# Side-chain replacements in a minibinder for a Maribacter protein

The target was a DUF4468 domain-containing protein from Maribacter.

Target sequence: MRKTFLLICFMVLVSSCKDSAAGDAELQDAGWSVDVSKLPKKTNVNAKALAILKGWQPYNAFEVNFDRLYETEYREDFVLTVEGLVESQKLWESSTYPVQFDIPQVRGRQKVLKTYILKIKGDLEYRQNPETSIKEMIGAFNDLREHFNIVVNSNLPEDLFSDEKN

Starting binder sequence: WRLFRQLWQILRQYLRQLRQDEREMLRRIQQYLRQIRRQGQRPNPRNIYAYTLQQMQDLKFKRHKRWRDYRRQWRQVLQQWLWRLRQ

Structure prediction before any mutation:
Amino acid sequence: MRKTFLLICFMVLVSSCKDSAAGDAELQDAGWSVDVSKLPKKTNVNAKALAILKGWQPYNAFEVNFDRLYETEYREDFVLTVEGLVESQKLWESSTYPVQFDIPQVRGRQKVLKTYILKIKGDLEYRQNPETSIKEMIGAFNDLREHFNIVVNSNLPEDLFSDEKN
Amino acid sequence: WRLFRQLWQILRQYLRQLRQDEREMLRRIQQYLRQIRRQGQRPNPRNIYAYTLQQMQDLKFKRHKRWRDYRRQWRQVLQQWLWRLRQ
Repeated sequence: MRKTFLLICFMVLVSSCKDSAAGDAELQDAGWSVDVSKLPKKTNVNAKALAILKGWQPYNAFEVNFDRLYETEYREDFVLTVEGLVESQKLWESSTYPVQFDIPQVRGRQKVLKTYILKIKGDLEYRQNPETSIKEMIGAFNDLREHFNIVVNSNLPEDLFSDEKN
Repeated sequence: WRLFRQLWQILRQYLRQLRQDEREMLRRIQQYLRQIRRQGQRPNPRNIYAYTLQQMQDLKFKRHKRWRDYRRQWRQVLQQWLWRLRQ
């Protein structure tokens, strides 16, 4: 009985020590004010763009991390999501792009997106409010996704030329 | 005893949820690999790595939420018992 109680108290103390080791993130939650319900929503891609993006797994991995942004409640959730965005963007930018999207207009828009992801990371590291940078990052991603729609709508003649070898 | 039983049940539920999350992640990775093979696609190591990394990032995010839920349940049980002791 007393030994079992001491083990439970020790587990509580270990949990408190673990909380102290991670306490800097929780202490910073007191200033956290980003309301994800007020963030701009992700825009849609058309079915043609979606078909191309479906095979582009590094892009899909980035998009899953982006979507997790809207599930964040605490600063720690957001830090994890931004770390994932940084990692997945690195893999995405170094991947083999679909032929239709391997153009300066896509790569340039992605560099803008990368810049805002890194600005968000910097805001978190220097204890600044990241809300403006988050909105700018969402805007950059939405601009890129709209450009995917524009590219596929203009590629119908290129699809016909691709069939000419047959 | 009753307090310990409640705390023990919360801990067991937490640990069970962690194991379920891990098994679900592994199942998704296996399904992804089977989908590639069934479609006859040549395995692309970069795509497999990107998918696996994304699944591990999902697990990390879920585990963080499970930890917060566990701590909240623990505090609620302790507060309930402390309140009853003062009556």

All structures were computed rather than measured, and each effect came from comparing predicted interfaces.

## 1. N47L+K65N

On the binder's second helix, N47 lay against target Q57, and K65 hydrogen-bonded to the backbone of target E71. Relative to the incumbent, initially the starting design, predicted affinity was sharply lowered. No reliable pose emerged. The shorter asparagine may have fallen short of E71, although either replacement could have been responsible.

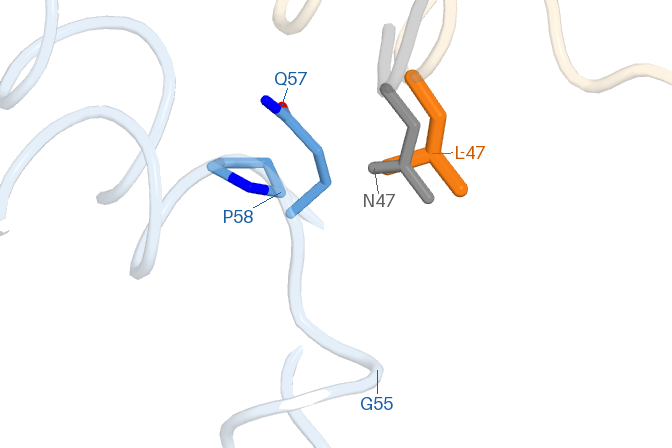
N47L near target G55, Q57 and P58, with the old side chain gray, the new one orange and target residues blue. Here and below, any dashes link polar atoms that lie close in one sampled model; the description keeps to bonds found in a majority of the models.

## 2. F4E+Y32F

In the first helix, F4 had no persistent target contact and Y32 only grazed target Q57. Modeled together, the replacements appeared to impair binding. E4 remained unengaged while F32 settled against target Q57, so the contacts did not explain the loss.

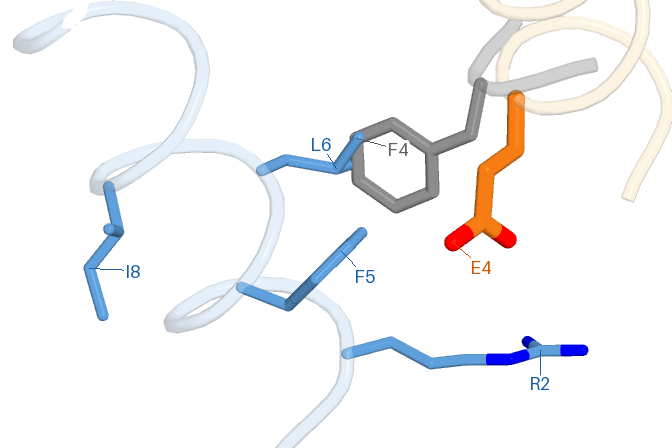
F4E near target R2, F5, L6 and I8.

## 3. Y51E+Q57A

Midway along the second helix, Y51 rested on target Q57, while the binder's own Q57 hydrogen-bonded to target N65 and E87. This pair hurt predicted binding badly, leaving no dependable pose. Alanine cannot form those side-chain bonds and glutamate lacks tyrosine's broad ring, so either loss could have mattered.

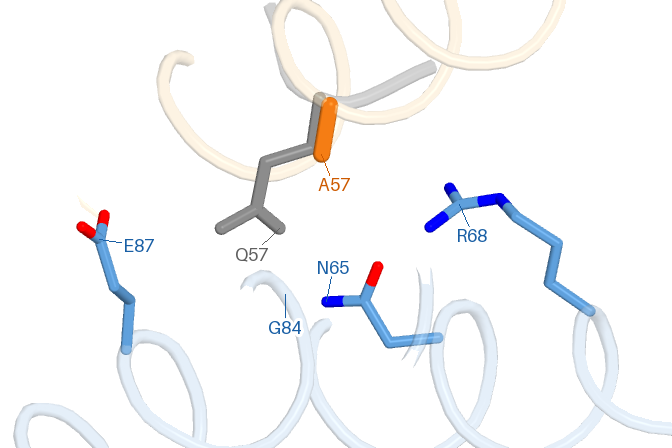
Binder Q57A near target N65, R68, G84 and E87.

## 4. Y51D+R71D

Binder Y51 lay on target Q57, and R71, farther along the same helix, formed a salt bridge with target D19. With both replaced, the binder was predicted to bind far more loosely, and its placement was uncertain. Plausibly, D51 offered too little packing surface, or D71 repelled the target aspartate.

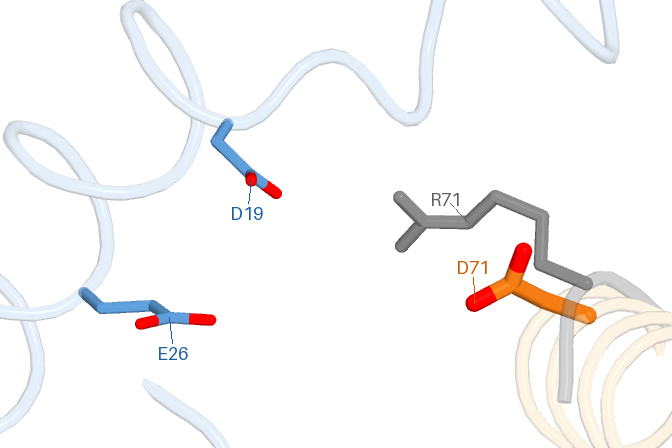
R71D near target D19 and E26.

## 5. A50F+Y51F

Binder A50 nestled against target Q57 and P58, with Y51 also touching that glutamine. For this mutant, modeled binding became much worse, and no convincing pose was found. A ring may have been too large at position 50, though the lost hydroxyl at 51 could also have contributed.

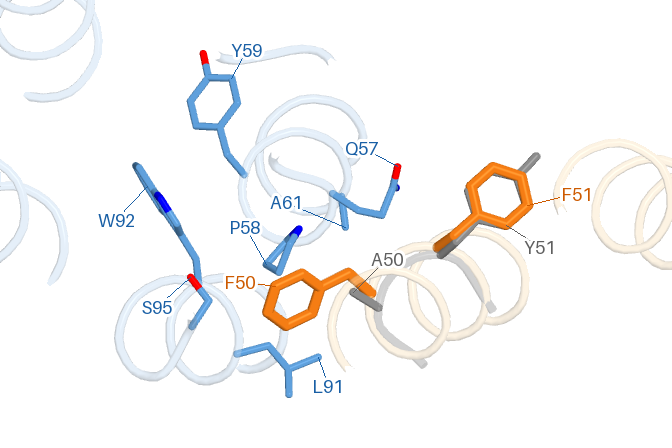
A50F+Y51F laid onto the earlier design's pose, near target Q57, P58, A61 and L91.

## 6. Y32V+N47L

Binder Y32 brushed target Q57, and N47 packed against it. With the incumbent as the baseline, these replacements greatly lowered predicted affinity and left the pose unresolved. N47L had now appeared in two such mutants, suggesting that a polar amide suited this site better than leucine, although it was never tested alone.

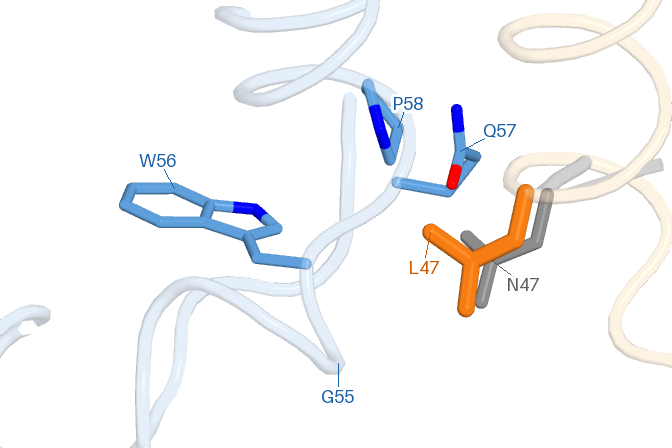
N47L laid onto the earlier design's pose, near target G55, W56, Q57 and P58.

## 7. R46Q+D58G

Near the start of the second helix, R46 hydrogen-bonded to target S94 and touched S95; midway along, D58 formed a salt bridge with target R68. Predicted affinity was raised, and this mutant became the incumbent.

Q46 kept the S95 contact and hydrogen-bonded to the backbone of target T96, while G58 scarcely reached target R68. The salt bridge was thus dispensable in this combination. Glutamine may have fitted the target loop better, or glycine may have relieved crowding.

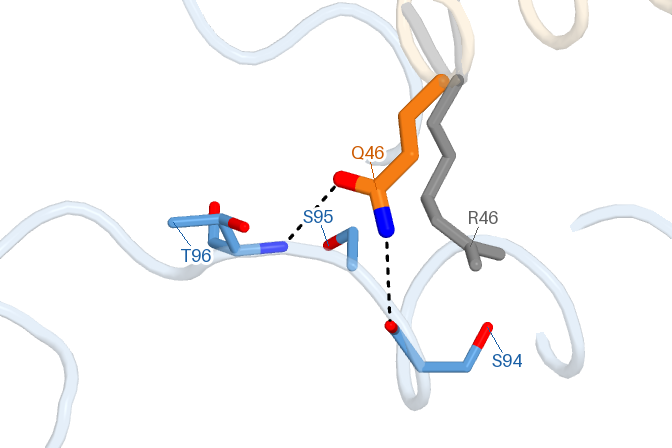
R46Q near target S94, S95 and T96.

## 8. L7V+A50Y

L7, in the first helix, made no lasting target contact, whereas A50 sat against target Q57 and P58. In the model, the pair appeared to impair binding severely.

V7 stayed unengaged, Y50 met target P58 and L91, and the binder shifted. Q46 lost its contacts with target S95 and T96, and R71 stopped packing against target D19. As in mutant 5, a ring at position 50 probably demanded too much room.

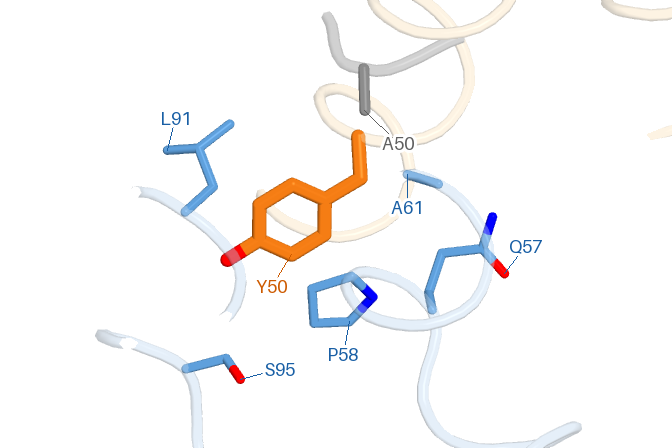
A50Y near target Q57, P58, A61, L91 and S95.

## 9. Y32H+F61Y

Binder Y32 skimmed target Q57, while F61, in the second helix, lay against target R68, E71, T72 and D77. The replacements neither appreciably helped nor hurt predicted binding, so the incumbent stayed.

H32 had no regular contact, and Y61 packed against target R68, D77 and L80. Binder H64 gained a hydrogen bond to target D77, but binder R68 lost a salt bridge to target E76, and R71 its packing on target D19. Keeping a ring at 61 may have preserved enough of the fit.

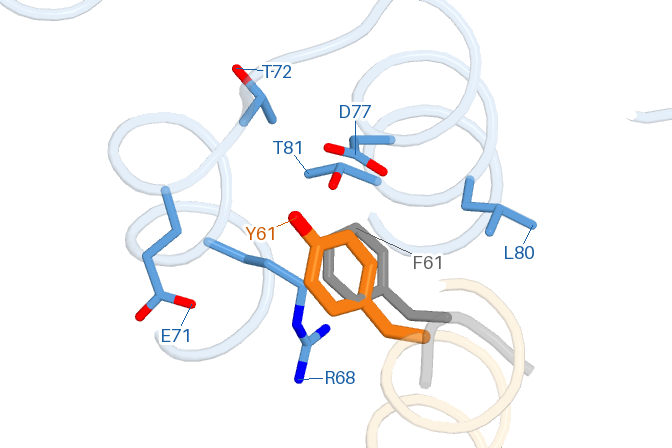
F61Y near target R68, E71, T72, D77 and L80.

## 10. F61K+R71Y

Binder F61 covered target R68, E71, T72 and D77, and R71 was salt-bridged to target D19. With both replaced, the binder was expected to bind much more loosely, and no trustworthy pose emerged. Lysine lacks a flat packing face and tyrosine a positive charge; either deficit might explain the decline.

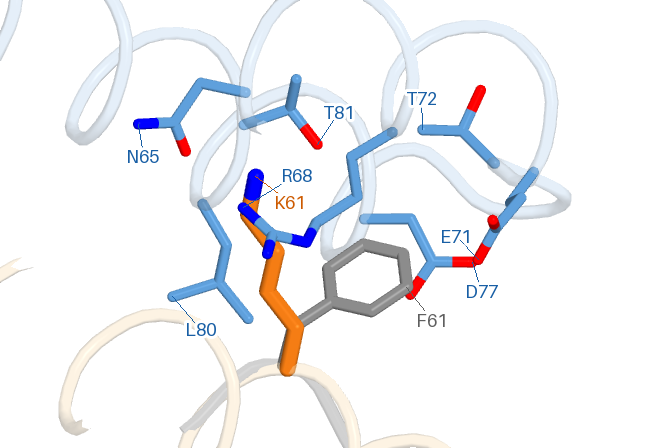
F61K laid onto the earlier design's pose, near target R68, E71, T72 and D77.

## 11. F4V+R72N

In the incumbent, F4 touched target F5, while R72, late in the second helix, grazed target E26 and Y74. Here, computed binding stayed about where it was, and neither replacement was kept. V4 met target T4, N72 had no stable contact, and R71 lost its packing on target D19. These contacts seemed peripheral.

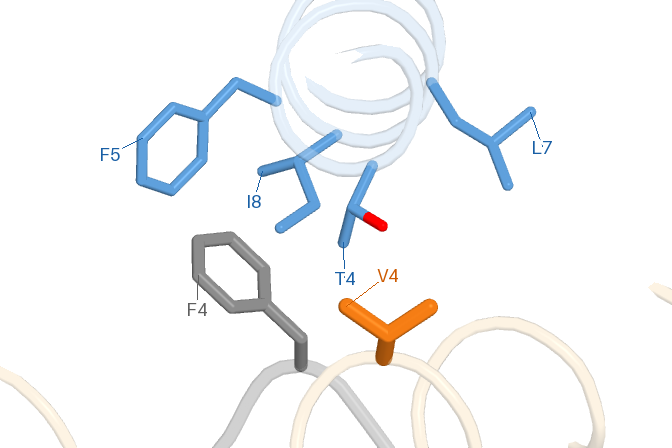
F4V near target T4, F5, L7 and I8.

## 12. W1S+R68V

W1, at the binder's N-terminus, had no consistent target contact. Binder R68, in the second helix, packed against target Y74 and formed salt bridges with target E76 and D77. Against the incumbent, the pair raised predicted affinity and was carried forward.

S1 remained unengaged. V68 retained the Y74 contact, and binder K65 gained salt bridges to target E73 and D77. Removing the arginine may have opened this acidic patch to the lysine, although a contribution from W1S could not be excluded.

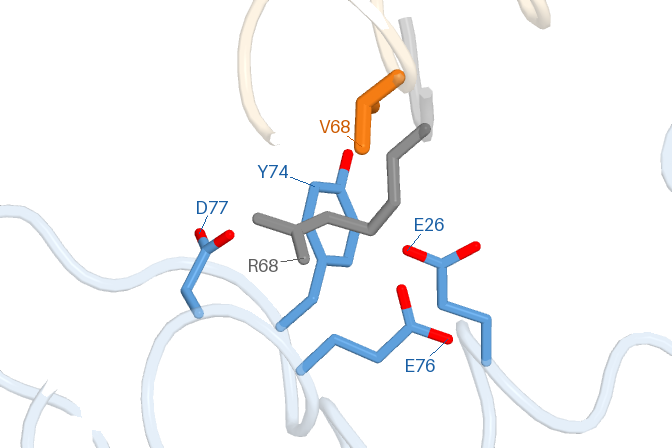
Binder R68V near target Y74, E76 and D77.

## 13. Q54M+Q57E

Central in the second helix, Q54 hydrogen-bonded to target Q57 and packed against target A61 and V64; binder Q57 bonded to target N65 and E87. Predicted affinity was lowered relative to the incumbent.

M54 preserved the packing but lost the hydrogen bond. E57 still bonded to N65 and touched target G84, but no longer bonded to E87. The missing amide donors, and a negative charge near E87, were likely liabilities.

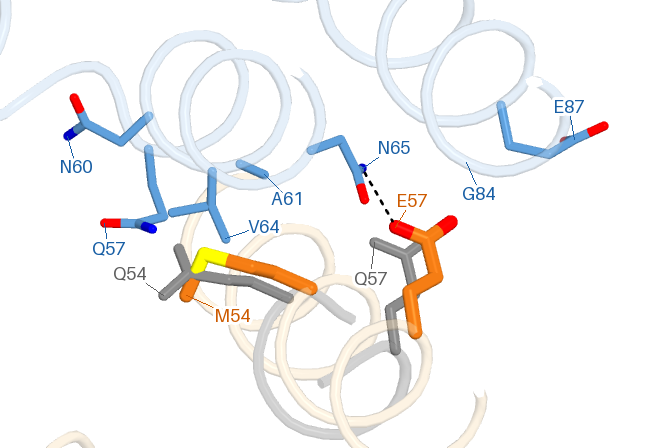
Binder Q54M+Q57E near target Q57, A61, V64, N65 and E87.

## 14. Q57K+F61V

Binder Q57 bridged target N65 and E87, and F61 rested on target R68, E71, T72 and D77. As modeled, this mutant appeared to bind far less well and had no credible pose. Lysine cannot both donate and accept hydrogen bonds as glutamine does, and valine may have been too small to replace the ring.

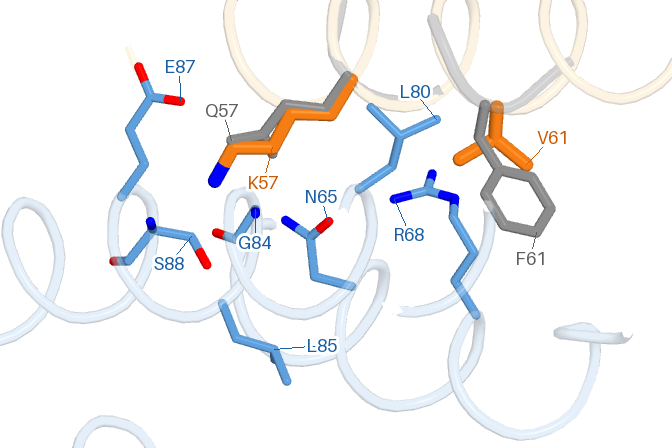
Binder Q57K+F61V laid onto the earlier design's pose, near target N65, R68, L80 and E87.

## 15. Y32F+R71K

Binder Y32 lightly touched target Q57, and R71 now lay against target S16. The pair made little difference to predicted binding and was not kept. F32 packed against target Q57, and K71 formed a salt bridge with target D19, so new contacts did not guarantee a gain. The tolerance of Y32F here hinted that F4E lay behind the loss in mutant 2.

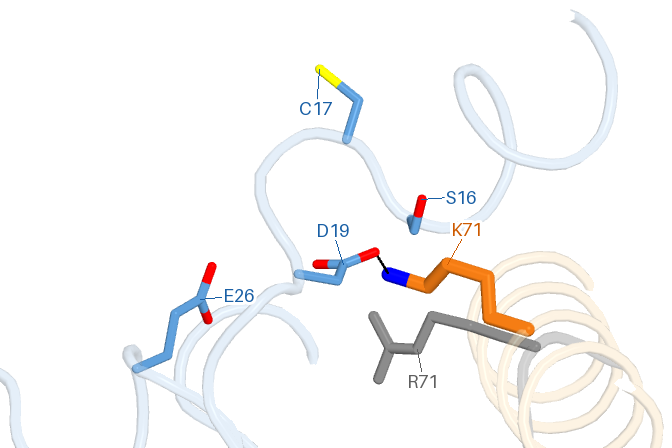
R71K near target S16, C17, D19 and E26.

## The final design and the target's preferences

The best design was mutant 12, carrying W1S+R46Q+D58G+R68V. It was predicted to bind far better than the starting design, with a confidently modeled interface.

Final binder sequence: SRLFRQLWQILRQYLRQLRQDEREMLRRIQQYLRQIRRQGQRPNPQNIYAYTLQQMQGLKFKRHKRWVDYRRQWRQVLQQWLWRLRQ

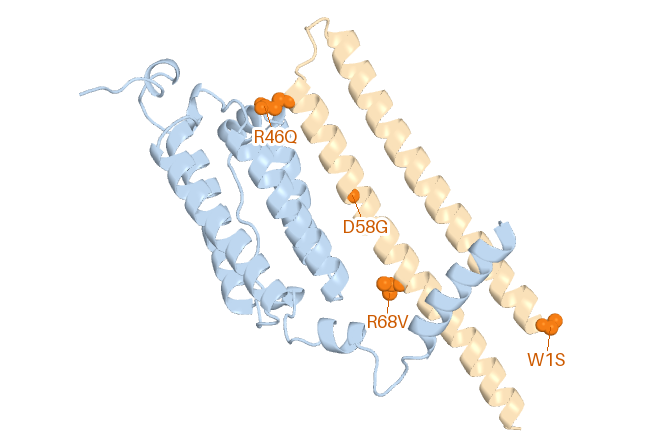
The final complex, with the target pale blue, the binder pale orange and side chains differing from the start as orange spheres.

The binder's second helix carried the interface. Because replacements came in pairs, the preferences at single positions remained inferences.

Around target G55 to P58, the predictions favored asparagine at binder position 47, a small residue at 50 and tyrosine at 51, with glutamine at 46 reaching the target's S95 and T96. Centrally, they favored neutral amides at 54 and 57, bonding to target Q57, N65 and E87, and an aromatic ring at 61 against target R68 and D77. At the target's acidic patch of E73, E76 and D77, the favored arrangement combined binder H64 and K65 with a compact valine at 68 touching target Y74. Binder Y49, L53 and K60 also made contacts but, like H64, were never varied.

The predictions argued against leucine at 47, rings at 50, acids at 51, charged or truncated side chains at 57 and loss of the ring at 61, and tentatively against losing the positive charge at 71.